The target is a YokE-like PH domain-containing protein from Lachnospiraceae, possibly just one domain of it.

Target sequence: MKVQKILLELKKNNLLDDRDIFTYATIQNAFGGAIEVIRGGVLISVCHEKLYIHRAKLDNSYGECYFEFYVSELQDVKGKAGLFGGRFSFVVNGQRYRFQLPSRANAFVDYFTKK

Starting antibody Fv, with heavy (HC) and light (LC) chains each numbered sequentially: VH: EVQLVQSGPELKKPGASVKVSCKASGYTFLMYSINWVRQAPGQGLEWMGWIATDEDKPTYADDFKGRFVFSLDTSVSTAYLQISSLKAEDTAVYYCERLGQPTNWGQGTLVTVSS VL: DIQVTQSPSSLSASVGDRVTITCITSTDIEDPLNWYQQKPGKVPKLLISGDGTLQPGVPSRFSGSGSGTDFTLTISSLQPEDVATYYCLQDDDGILTFGQGTKVEIK

Modelled complex:
């Protein structure tokens, strides 16, 4: 699936706004008994005050919503971009969520970590 | 398992064109940029540039602006390198590399340009 | 323009020797360089990323150090399986440059 079509679907579904704050990522931590969720790719998107985390499929499309948070409830946000990928993490309700980011994730990291 | 499988060797005459393919599998293609690197016989590694798979946006090293074109078909998770107006000095192994941690490399594609 | 000077171009050392490979960059960089290994007849692989991280499966005898324009890859105790050509890779705002390579052999 072409990236332009994916972005249009996210916007149509109110999962992404015109700021275009999104990234693909890999979840680095375990959540319950959902092994495929734990080791699989995700698509992280921001629409208004909410952050959405969906399953990323091998055809680049997105599937079910795993998590939905208010951006304001993210605590201890950390991120670093890098040539070979980046890192992103935050805490919600005492649970740390960890992600491996693709290369060139500077804009996504900057949204959460710079003033 | 992450794999990058490149097209087979090419024997070309000066002035011809060639298109090398790099088919990715085992991961969400839009998560990672694709790096292109060449290695002439008996020589070192030479960075040609990369393509941002989630934006379909190439960046070229200065020496590779012109006859070298990176492209994608994201529907089949494939990156392409096209070289036009082939010269003898284009004889090399051409590698695709998925930028990530860990990185993954294609097996290389030998392009031989001779009369 | 962006240039990386890698030295030596080749070296021969005994098993157990400490081996040092140097790269000098044309611009200051904040993090250590990236380092690649290419064994004979094989595709290259990343050993050390610029944040100093050893890649999975890379032995602890490999380390990268340096700052500014002077950077080194050190093999603390050379082993037979370390016969390879080593390349540094500079990242200057998304423009990448490989060093010329250092061929390491066992004498």
């Amino acid at each position: 699936m072409k990236v332009q079509k994916i972005l249009l679907e996210l916007k149509k579904n109110n999962l992404l706004d015109d700021r275009d704050i999104f990234t693909y990522a890999t979840i680095q931590n375990a959540f319950g008994g959902a092994i495929e969720v734990i080791r699989g790719g995700v698509l992280i998107s921001v629409c208004h005050e909410k952050l959405y985390i969906h399953r990323a499929k091998l055809d680049n499309s997105y599937g079910e919503c795993y998590f939905e948070f208010y951006v304001s409830e993210l605590q201890d946000v950390k991120g670093k971009a890098g040539l070979f990928g980046g890192r992103f993490s935050f805490v919600v309700n005492g649970q740390r969520y960890r992600f491996q980011l693709p290369s060139r994730a500077n804009a996504f990291v900057d949204y959460f970590t710079k003033k | 398992e992450v794999q990058l499988v490149q097209s087979g060797p090419e024997l070309k005459k000066p002035g011809a064109s060639v298109k090398v393919s790099c088919k990715a599998s085992g991961y969400t293609f839009l998560m990672y940029s694709i790096n292109w690197v060449r290695q002439a016989p008996g020589q070192g590694l030479e960075w040609m540039g990369w393509i941002a798979t989630d934006e379909d946006k190439p960046t070229y090293a200065d020496d590779f602006k012109g006859r070298f074109v990176f492209s994608l078909d994201t529907s089949v998770s494939t990156a392409y390198l096209q070289i036009s107006s082939l010269k003898a000095e284009d004889t090399a192994v051409y590698y695709c590399e998925r930028l990530g941690q860990p990185t993954n490399w294609g097996q290389g594609t030998l392009v031989t340009v001779s009369s | 323009d962006i240039q990386v000077t890698q030295s030596p171009s080749s070296l021969s050392a005994s098993v157990g020797d400490r081996v040092t490979i140097t790269c000098i960059t044309s611009t200051d960089i904040e993090d250590p360089l990236n380092w690649y290994q290419q064994k004979p007849g094989k595709v290259p692989k990343l050993l050390i990323s610029g944040d100093g991280t050893l890649q999975p499966g890379v032995p602890s005898r490999f380390s990268g150090s340096g700052s500014g324009t002077d950077f080194t890859l050190t093999i603390s105790s050379l082993q037979p399986e370390d016969v390879a050509t080593y390349y540094c890779l500079q990242d200057d705002d998304g423009i990448l440059t490989f060093g010329q390579g250092t061929k390491v052999e066992i004498k």

All structures and binding effects here come from computation, not measurement.

## Step 1

Judge the variant with HC Met31 to Phe, HC Tyr32 to Leu, HC Asp54 to Glu and LC Leu96 to Ile: does predicted binding drop? Yes, it drops, so the starting design remains the reference, the best so far.

HC Met31 lies against target Tyr24, Ala25 and Thr26, whereas Phe reaches only Tyr24, perhaps because a rigid ring adapts less well. HC Thr28 also loses its contacts. HC Glu54 gains target Phe22 and LC Ile96 keeps target Leu83, apparently without compensating.

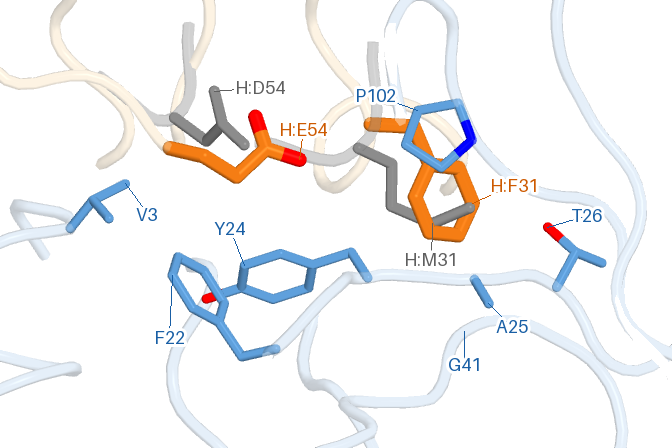
HC Met31 to Phe and HC Asp54 to Glu near target Phe22, Tyr24 and Thr26, with old side chains gray, new ones orange and target residues blue. These views use one predicted model apiece and draw its polar contacts as dashes; the text goes by what most predictions agree on, which may be fewer bonds.

## Step 2

Do HC Leu30 to Asn, HC Tyr32 to Glu, HC Ala52 to Ile and HC Leu99 to Lys reduce predicted binding? Yes, sharply.

The variant cannot be placed reliably on the target. In the reference, HC Leu30 rests on target Val3, Tyr24 and Asn60, and HC Leu99 on target Phe84. Making both leucines polar could cost two hydrophobic footholds at once.

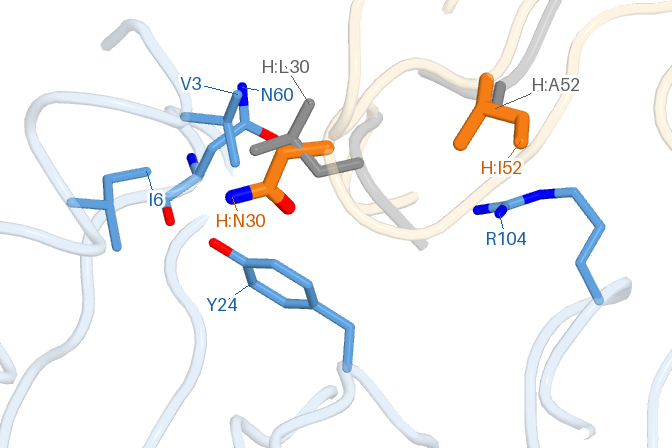
HC Leu30 to Asn and HC Ala52 to Ile, laid onto the reference pose with target Val3, Tyr24, Asn60 and Arg104.

## Step 3

How would binding shift with HC Leu30 to Arg, HC Thr103 to Val, LC Asn34 to Leu and LC Asp91 to Val? It would probably change little, and the reference stays.

The binder shifts position. HC Arg30 keeps only target Val3, while the other three new side chains pack on target Phe84, and HC Met31 gains target Pro102 and Arg104. Gains and losses seem to cancel.

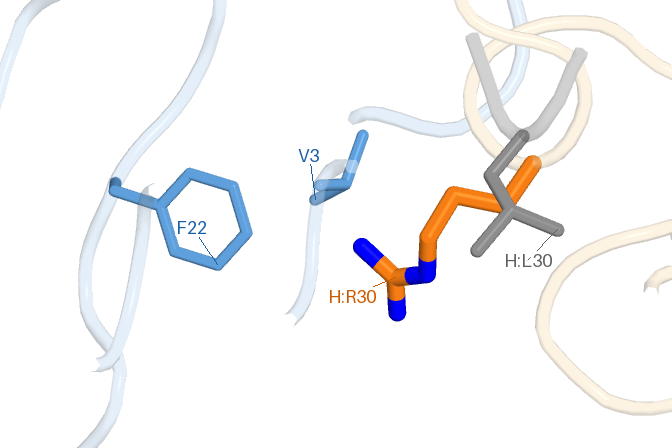
HC Leu30 to Arg near target Val3 and Phe22, with the old binder laid onto the new pose.

## Step 4

Consider HC Thr28 to Val with LC Asp91 to Glu: does predicted binding drop? No, it holds steady, and the reference is unchanged.

Val, shaped like Thr but lacking its hydroxyl, gives up a hydrogen bond to the backbone of target Lys57 and adds packing on target Leu58, seemingly an even trade. LC Glu91 contacts target Leu83 as Asp did.

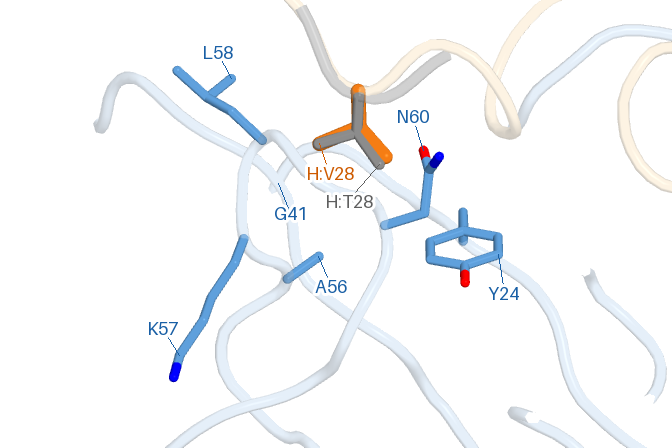
HC Thr28 to Val among target Tyr24, Lys57, Leu58 and Asn60.

## Step 5

Do HC Tyr27 to Arg and HC Phe29 to Ile reduce predicted binding? Yes, they reduce it.

No dependable pose emerges. In the reference, HC Tyr27 only grazes target Leu58, and HC Phe29 bonds to target Asn60 through its backbone. Such CDR-H1 aromatics often support the loop's shape, which may be what suffers.

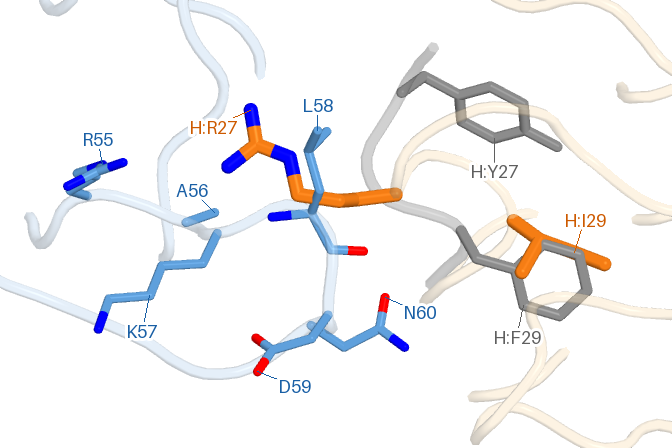
HC Tyr27 to Arg and HC Phe29 to Ile, laid onto the reference pose near target Leu58 and Asn60.

## Step 6

How would binding respond to HC Ser33 to Glu and LC Asn34 to Met? It would likely weaken.

HC Ser33 hydrogen-bonds to target Ser103, and LC Asn34 sits against target Phe84. Both replacements are longer and may crowd these partners, though the variant's placement is too uncertain to tell.

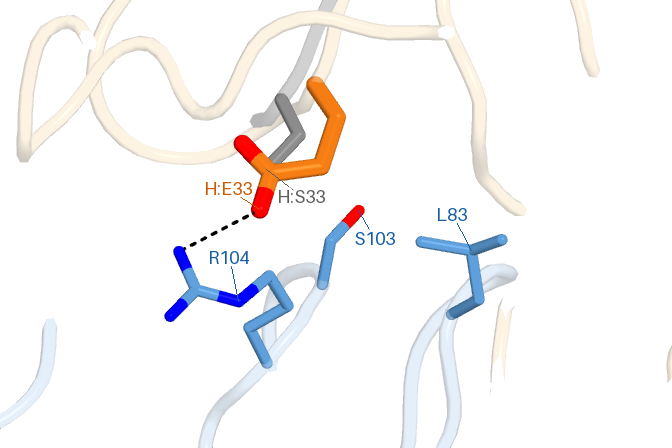
HC Ser33 to Glu near target Leu83, Ser103 and Arg104.

## Step 7

Judge LC Leu89 to Ile with LC Asp91 to Leu: does predicted binding fall? Yes, steeply.

Both CDR-L3 positions border target Leu83, and the variant finds no convincing pose. Losing the acid is an unlikely explanation on its own, since Val was tolerated at LC 91 in step 3. Side-chain shape may matter more here than hydrophobicity.

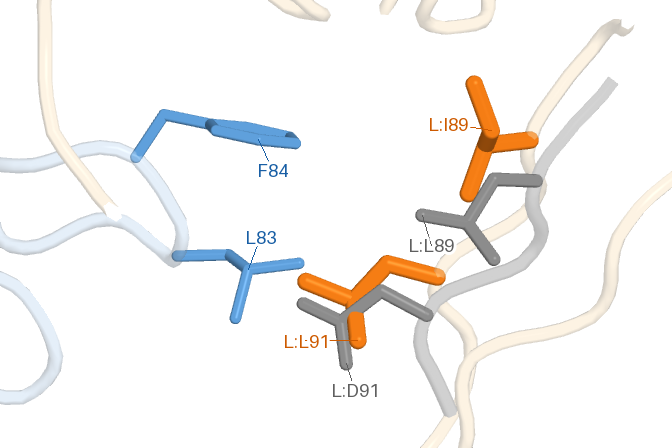
LC Asp91 to Leu and LC Leu89 to Ile beside target Leu83 and Phe84.

## Step 8

Do HC Gly100 to Asp and LC Asn34 to Tyr reduce predicted binding? Yes, by a wide margin.

Both positions flank target Phe84. A charge in CDR-H3 and a large ring in CDR-L1 could deny it room, but no trustworthy pose is available to show this.

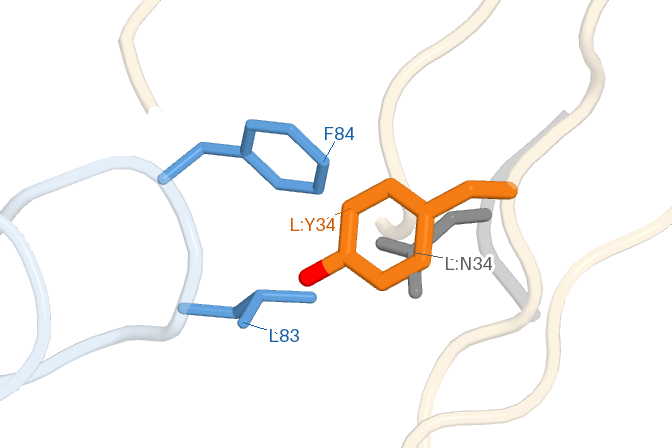
LC Asn34 to Tyr beside target Leu83 and Phe84.

## Step 9

How would binding shift if the binder took on HC Ser33 to Asp and LC Thr53 to Lys? It would probably stay level, so the reference stands.

HC Asp33 keeps the hydrogen bond to target Ser103, suggesting that another short polar residue can do Ser's job. LC 53 has no lasting target contact either way.

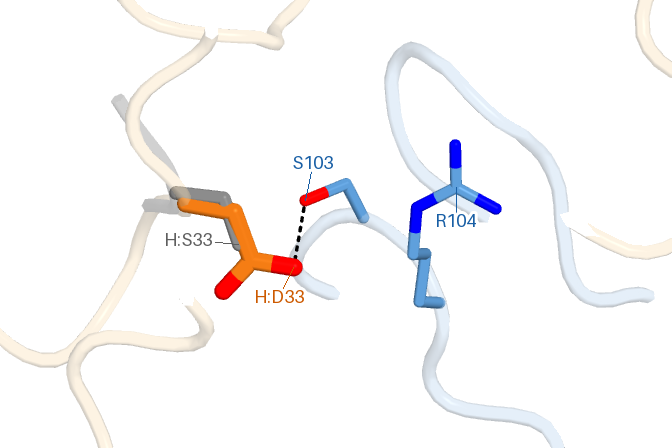
HC Ser33 to Asp near target Ser103 and Arg104.

## Step 10

Take HC Gly100 to Tyr with HC Thr103 to Ser: does predicted binding drop? Yes, drastically.

The pose becomes uncertain. Ser removes a methyl group from a residue that packs on target Phe84, while Tyr adds bulk where Gly only brushes that ring. Gly may also allow a backbone turn that other residues resist.

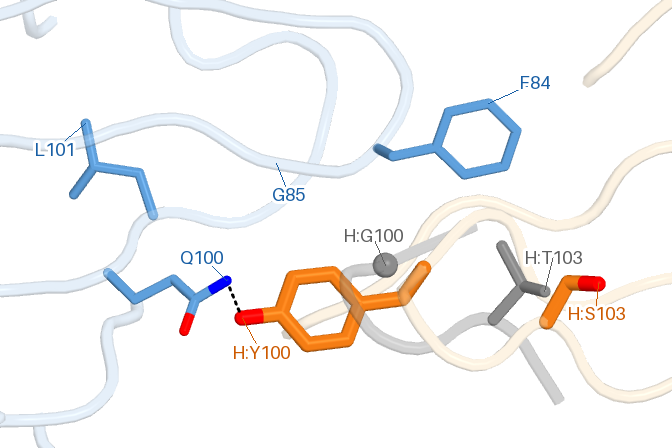
HC Gly100 to Tyr and HC Thr103 to Ser near target Phe84, Gly85 and Gln100.

## Step 11

Do HC Thr28 to Tyr and HC Gly100 to Ile reduce predicted binding? Yes, severely.

Again there is no reliable pose. Tyr may be too large for the spot by target Tyr24 and Asn60 that accepts Thr or Val, but the replacement of HC Gly100 could equally be responsible.

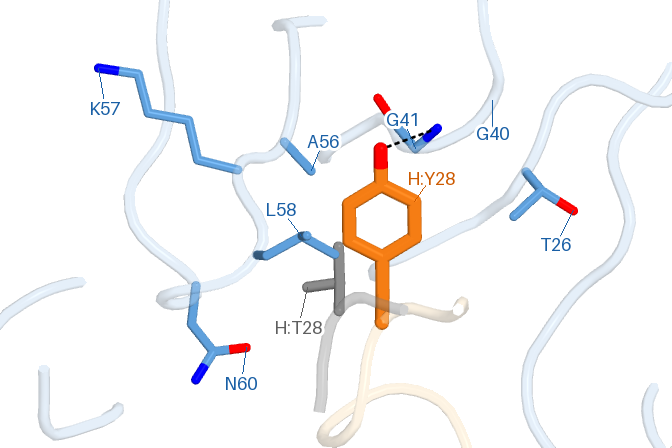
HC Thr28 to Tyr near target Thr26, Lys57, Leu58 and Asn60.

## Step 12

What would HC Tyr27 to Ala and HC Leu30 to His do to binding? They would likely weaken it.

HC His30 only skims the target from Ala56 to Asn60, losing Leu's packing and its backbone hydrogen bond to Asn60. HC Ala27 makes no steady contact, and HC Thr28 lets go too, so this stretch of CDR-H1 appears to loosen as a unit.

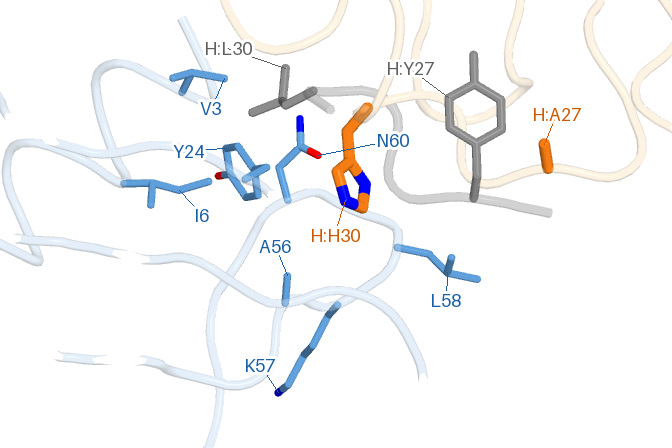
HC Leu30 to His and HC Tyr27 to Ala near target Val3, Tyr24, Leu58 and Asn60.

## Step 13

Judge HC Thr28 to Val, HC Ser33 to Asn, HC Asp54 to Thr and LC Asp91 to Glu together: does predicted binding drop? No, it climbs, and all four changes enter the reference.

HC Val28 packs on target Tyr24, Ala56 and Leu58, and LC Glu91 stays on target Leu83. That pair was neutral in step 4, which points to the other two changes or to the combination. The amide of HC Asn33 hydrogen-bonds to both the side chain and backbone of target Ser103. HC Thr54 packs on target Tyr24, where Asp merely grazed target Val3.

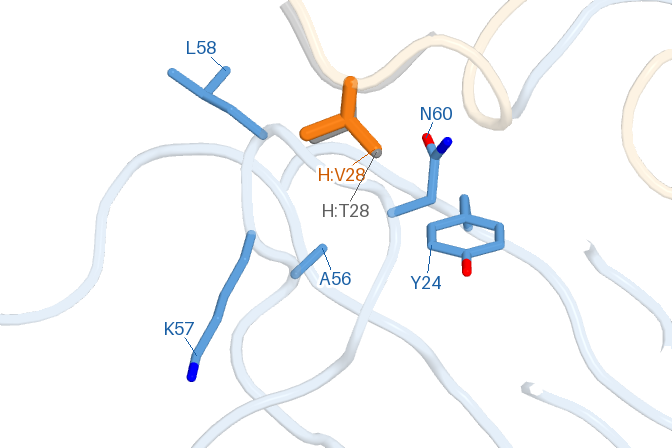
HC Thr28 to Val among target Tyr24, Ala56 and Leu58.

## Step 14

Do LC Ser49 to His and LC Leu96 to Phe reduce predicted binding? No, they increase it, and both join the reference.

LC His49 packs on target Phe84, which Ser hardly reached, and LC Phe96 covers both target Leu83 and Phe84, where Leu met only Leu83. The two rings plausibly enclose this hydrophobic loop more fully. HC Met31 and HC Tyr32 also gain target Pro102, although HC Asn33 loses its hydrogen bonds and HC Thr54 leaves target Tyr24.

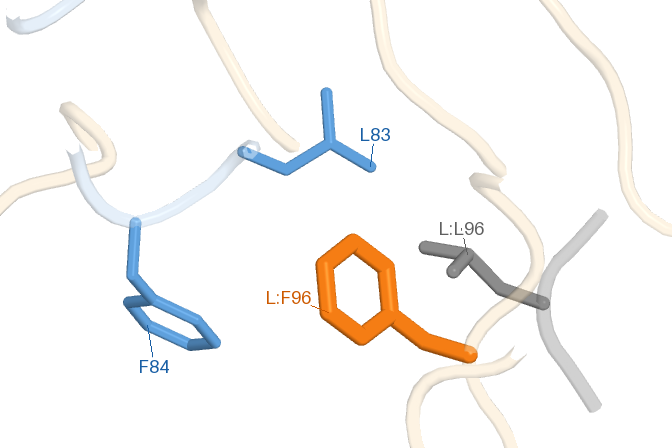
LC Leu96 to Phe beside target Leu83 and Phe84.

## Step 15

How would binding shift with HC Gly26 to Glu, LC Asn34 to Leu, LC Asp51 to Gly and LC Phe96 to Asn? It would likely weaken greatly.

Small, polar LC Asn96 loses both target Leu83 and Phe84, and LC Gly51 forfeits a salt bridge to target Arg87. The contacts with target Pro102 vanish too. LC Leu34 does pack on target Phe84, apparently too little to compensate, while HC 26 stays peripheral.

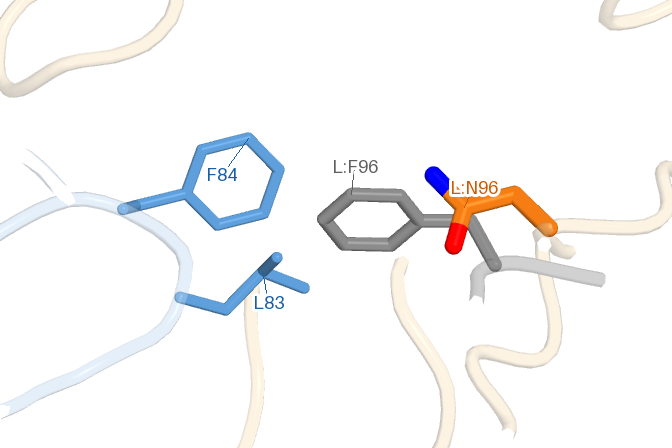
LC Phe96 to Asn beside target Leu83 and Phe84.

## Step 16

Weigh HC Tyr27 to His, LC Thr53 to Ile, LC Leu89 to Ile and LC Asp93 to Pro: does predicted binding drop? Yes, heavily.

LC Ile89 loses Leu's contact with target Phe84, and the same change featured in step 7, so branching near the backbone may fit poorly here. LC Pro93 gives up a salt bridge to target Arg104, and the contacts with target Pro102 disappear. Contacts at HC 27 and LC 53 remain marginal or absent.

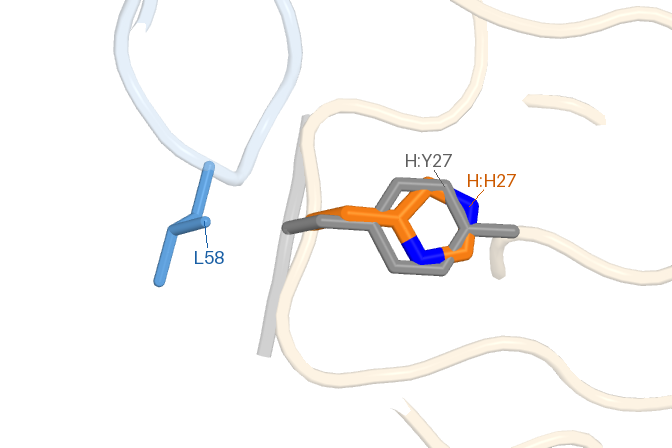
HC Tyr27 to His near target Leu58.

## Step 17

Do HC Tyr27 to Asp, HC Gly100 to Thr, LC Asn34 to Arg and LC Leu89 to Lys reduce predicted binding? Yes, dramatically.

The variant has no credible pose. Three changes surround target Phe84, and two bring long, positively charged side chains, which would be costly to bury around that ring.

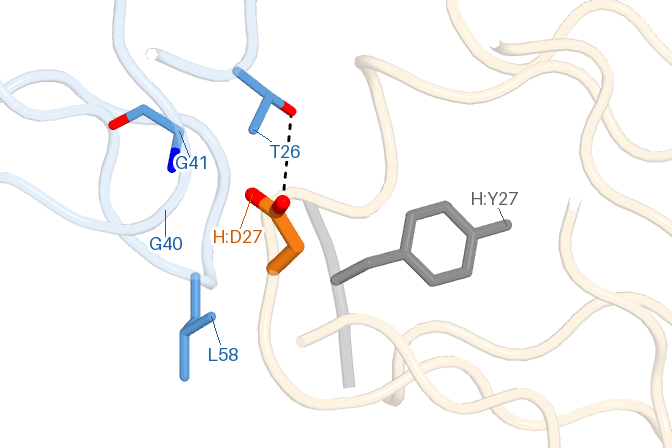
HC Tyr27 to Asp near target Thr26, Gly40 and Leu58.

## Step 18

How would binding respond to HC Ala52 to Ser and LC Pro32 to Lys? It would probably strengthen, and both changes are kept.

Neither position holds a steady target contact before or after, so any effect seems indirect. HC Thr54 moves from target Phe22 to Arg104, HC Glu55 forms a salt bridge with that arginine, and the salt bridges of LC Asp51 and LC Asp93 are lost. These exchanges do not clearly explain the gain.

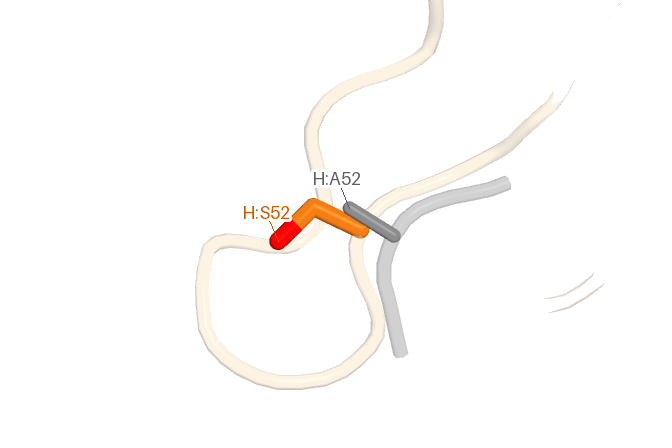
HC Ala52 to Ser, with no target residue close enough to be drawn.

## What the predictions favor

The best design combines steps 13, 14 and 18, has a confidently modelled interface, and is predicted to bind far better than the start.

Final sequence: VH: EVQLVQSGPELKKPGASVKVSCKASGYVFLMYNINWVRQAPGQGLEWMGWISTTEDKPTYADDFKGRFVFSLDTSVSTAYLQISSLKAEDTAVYYCERLGQPTNWGQGTLVTVSS VL: DIQVTQSPSSLSASVGDRVTITCITSTDIEDKLNWYQQKPGKVPKLLIHGDGTLQPGVPSRFSGSGSGTDFTLTISSLQPEDVATYYCLQEDDGIFTFGQGTKVEIK

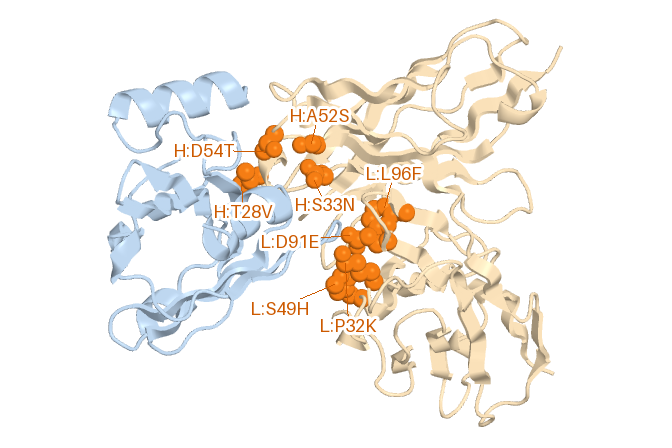
The final complex, with the target pale blue, the binder pale orange and side chains that differ from the start as orange spheres.

The predictions favor enclosing target Leu83 and Phe84 between the two chains. Rings suit LC 49 and LC 96, alongside LC Tyr36, LC Leu46, LC Leu89, HC Trp50 and HC Leu99. LC Asn34 and HC Thr103 complete the lining, and LC Glu91 hydrogen-bonds to the backbone of target Leu83.

At the second patch, around target Tyr24 and Asn60, they favor compact Val or Thr at HC 28, Leu at HC 30 and flexible Met at HC 31, with CDR-H1 backbone hydrogen bonds to target Asn60 and Ser103. Short polar residues suit HC 33, and at the rim HC Glu55 and LC Asp31 pair with target Arg104 and Lys80.

Since changes always came in groups, the cautions are inferences. Every variant replacing HC Gly100, HC Tyr27 or LC Leu89 lost predicted binding, so the predictions favor leaving them alone, and avoiding large or charged residues at LC 34, a small polar one at LC 96 and added positive charge around target Phe84.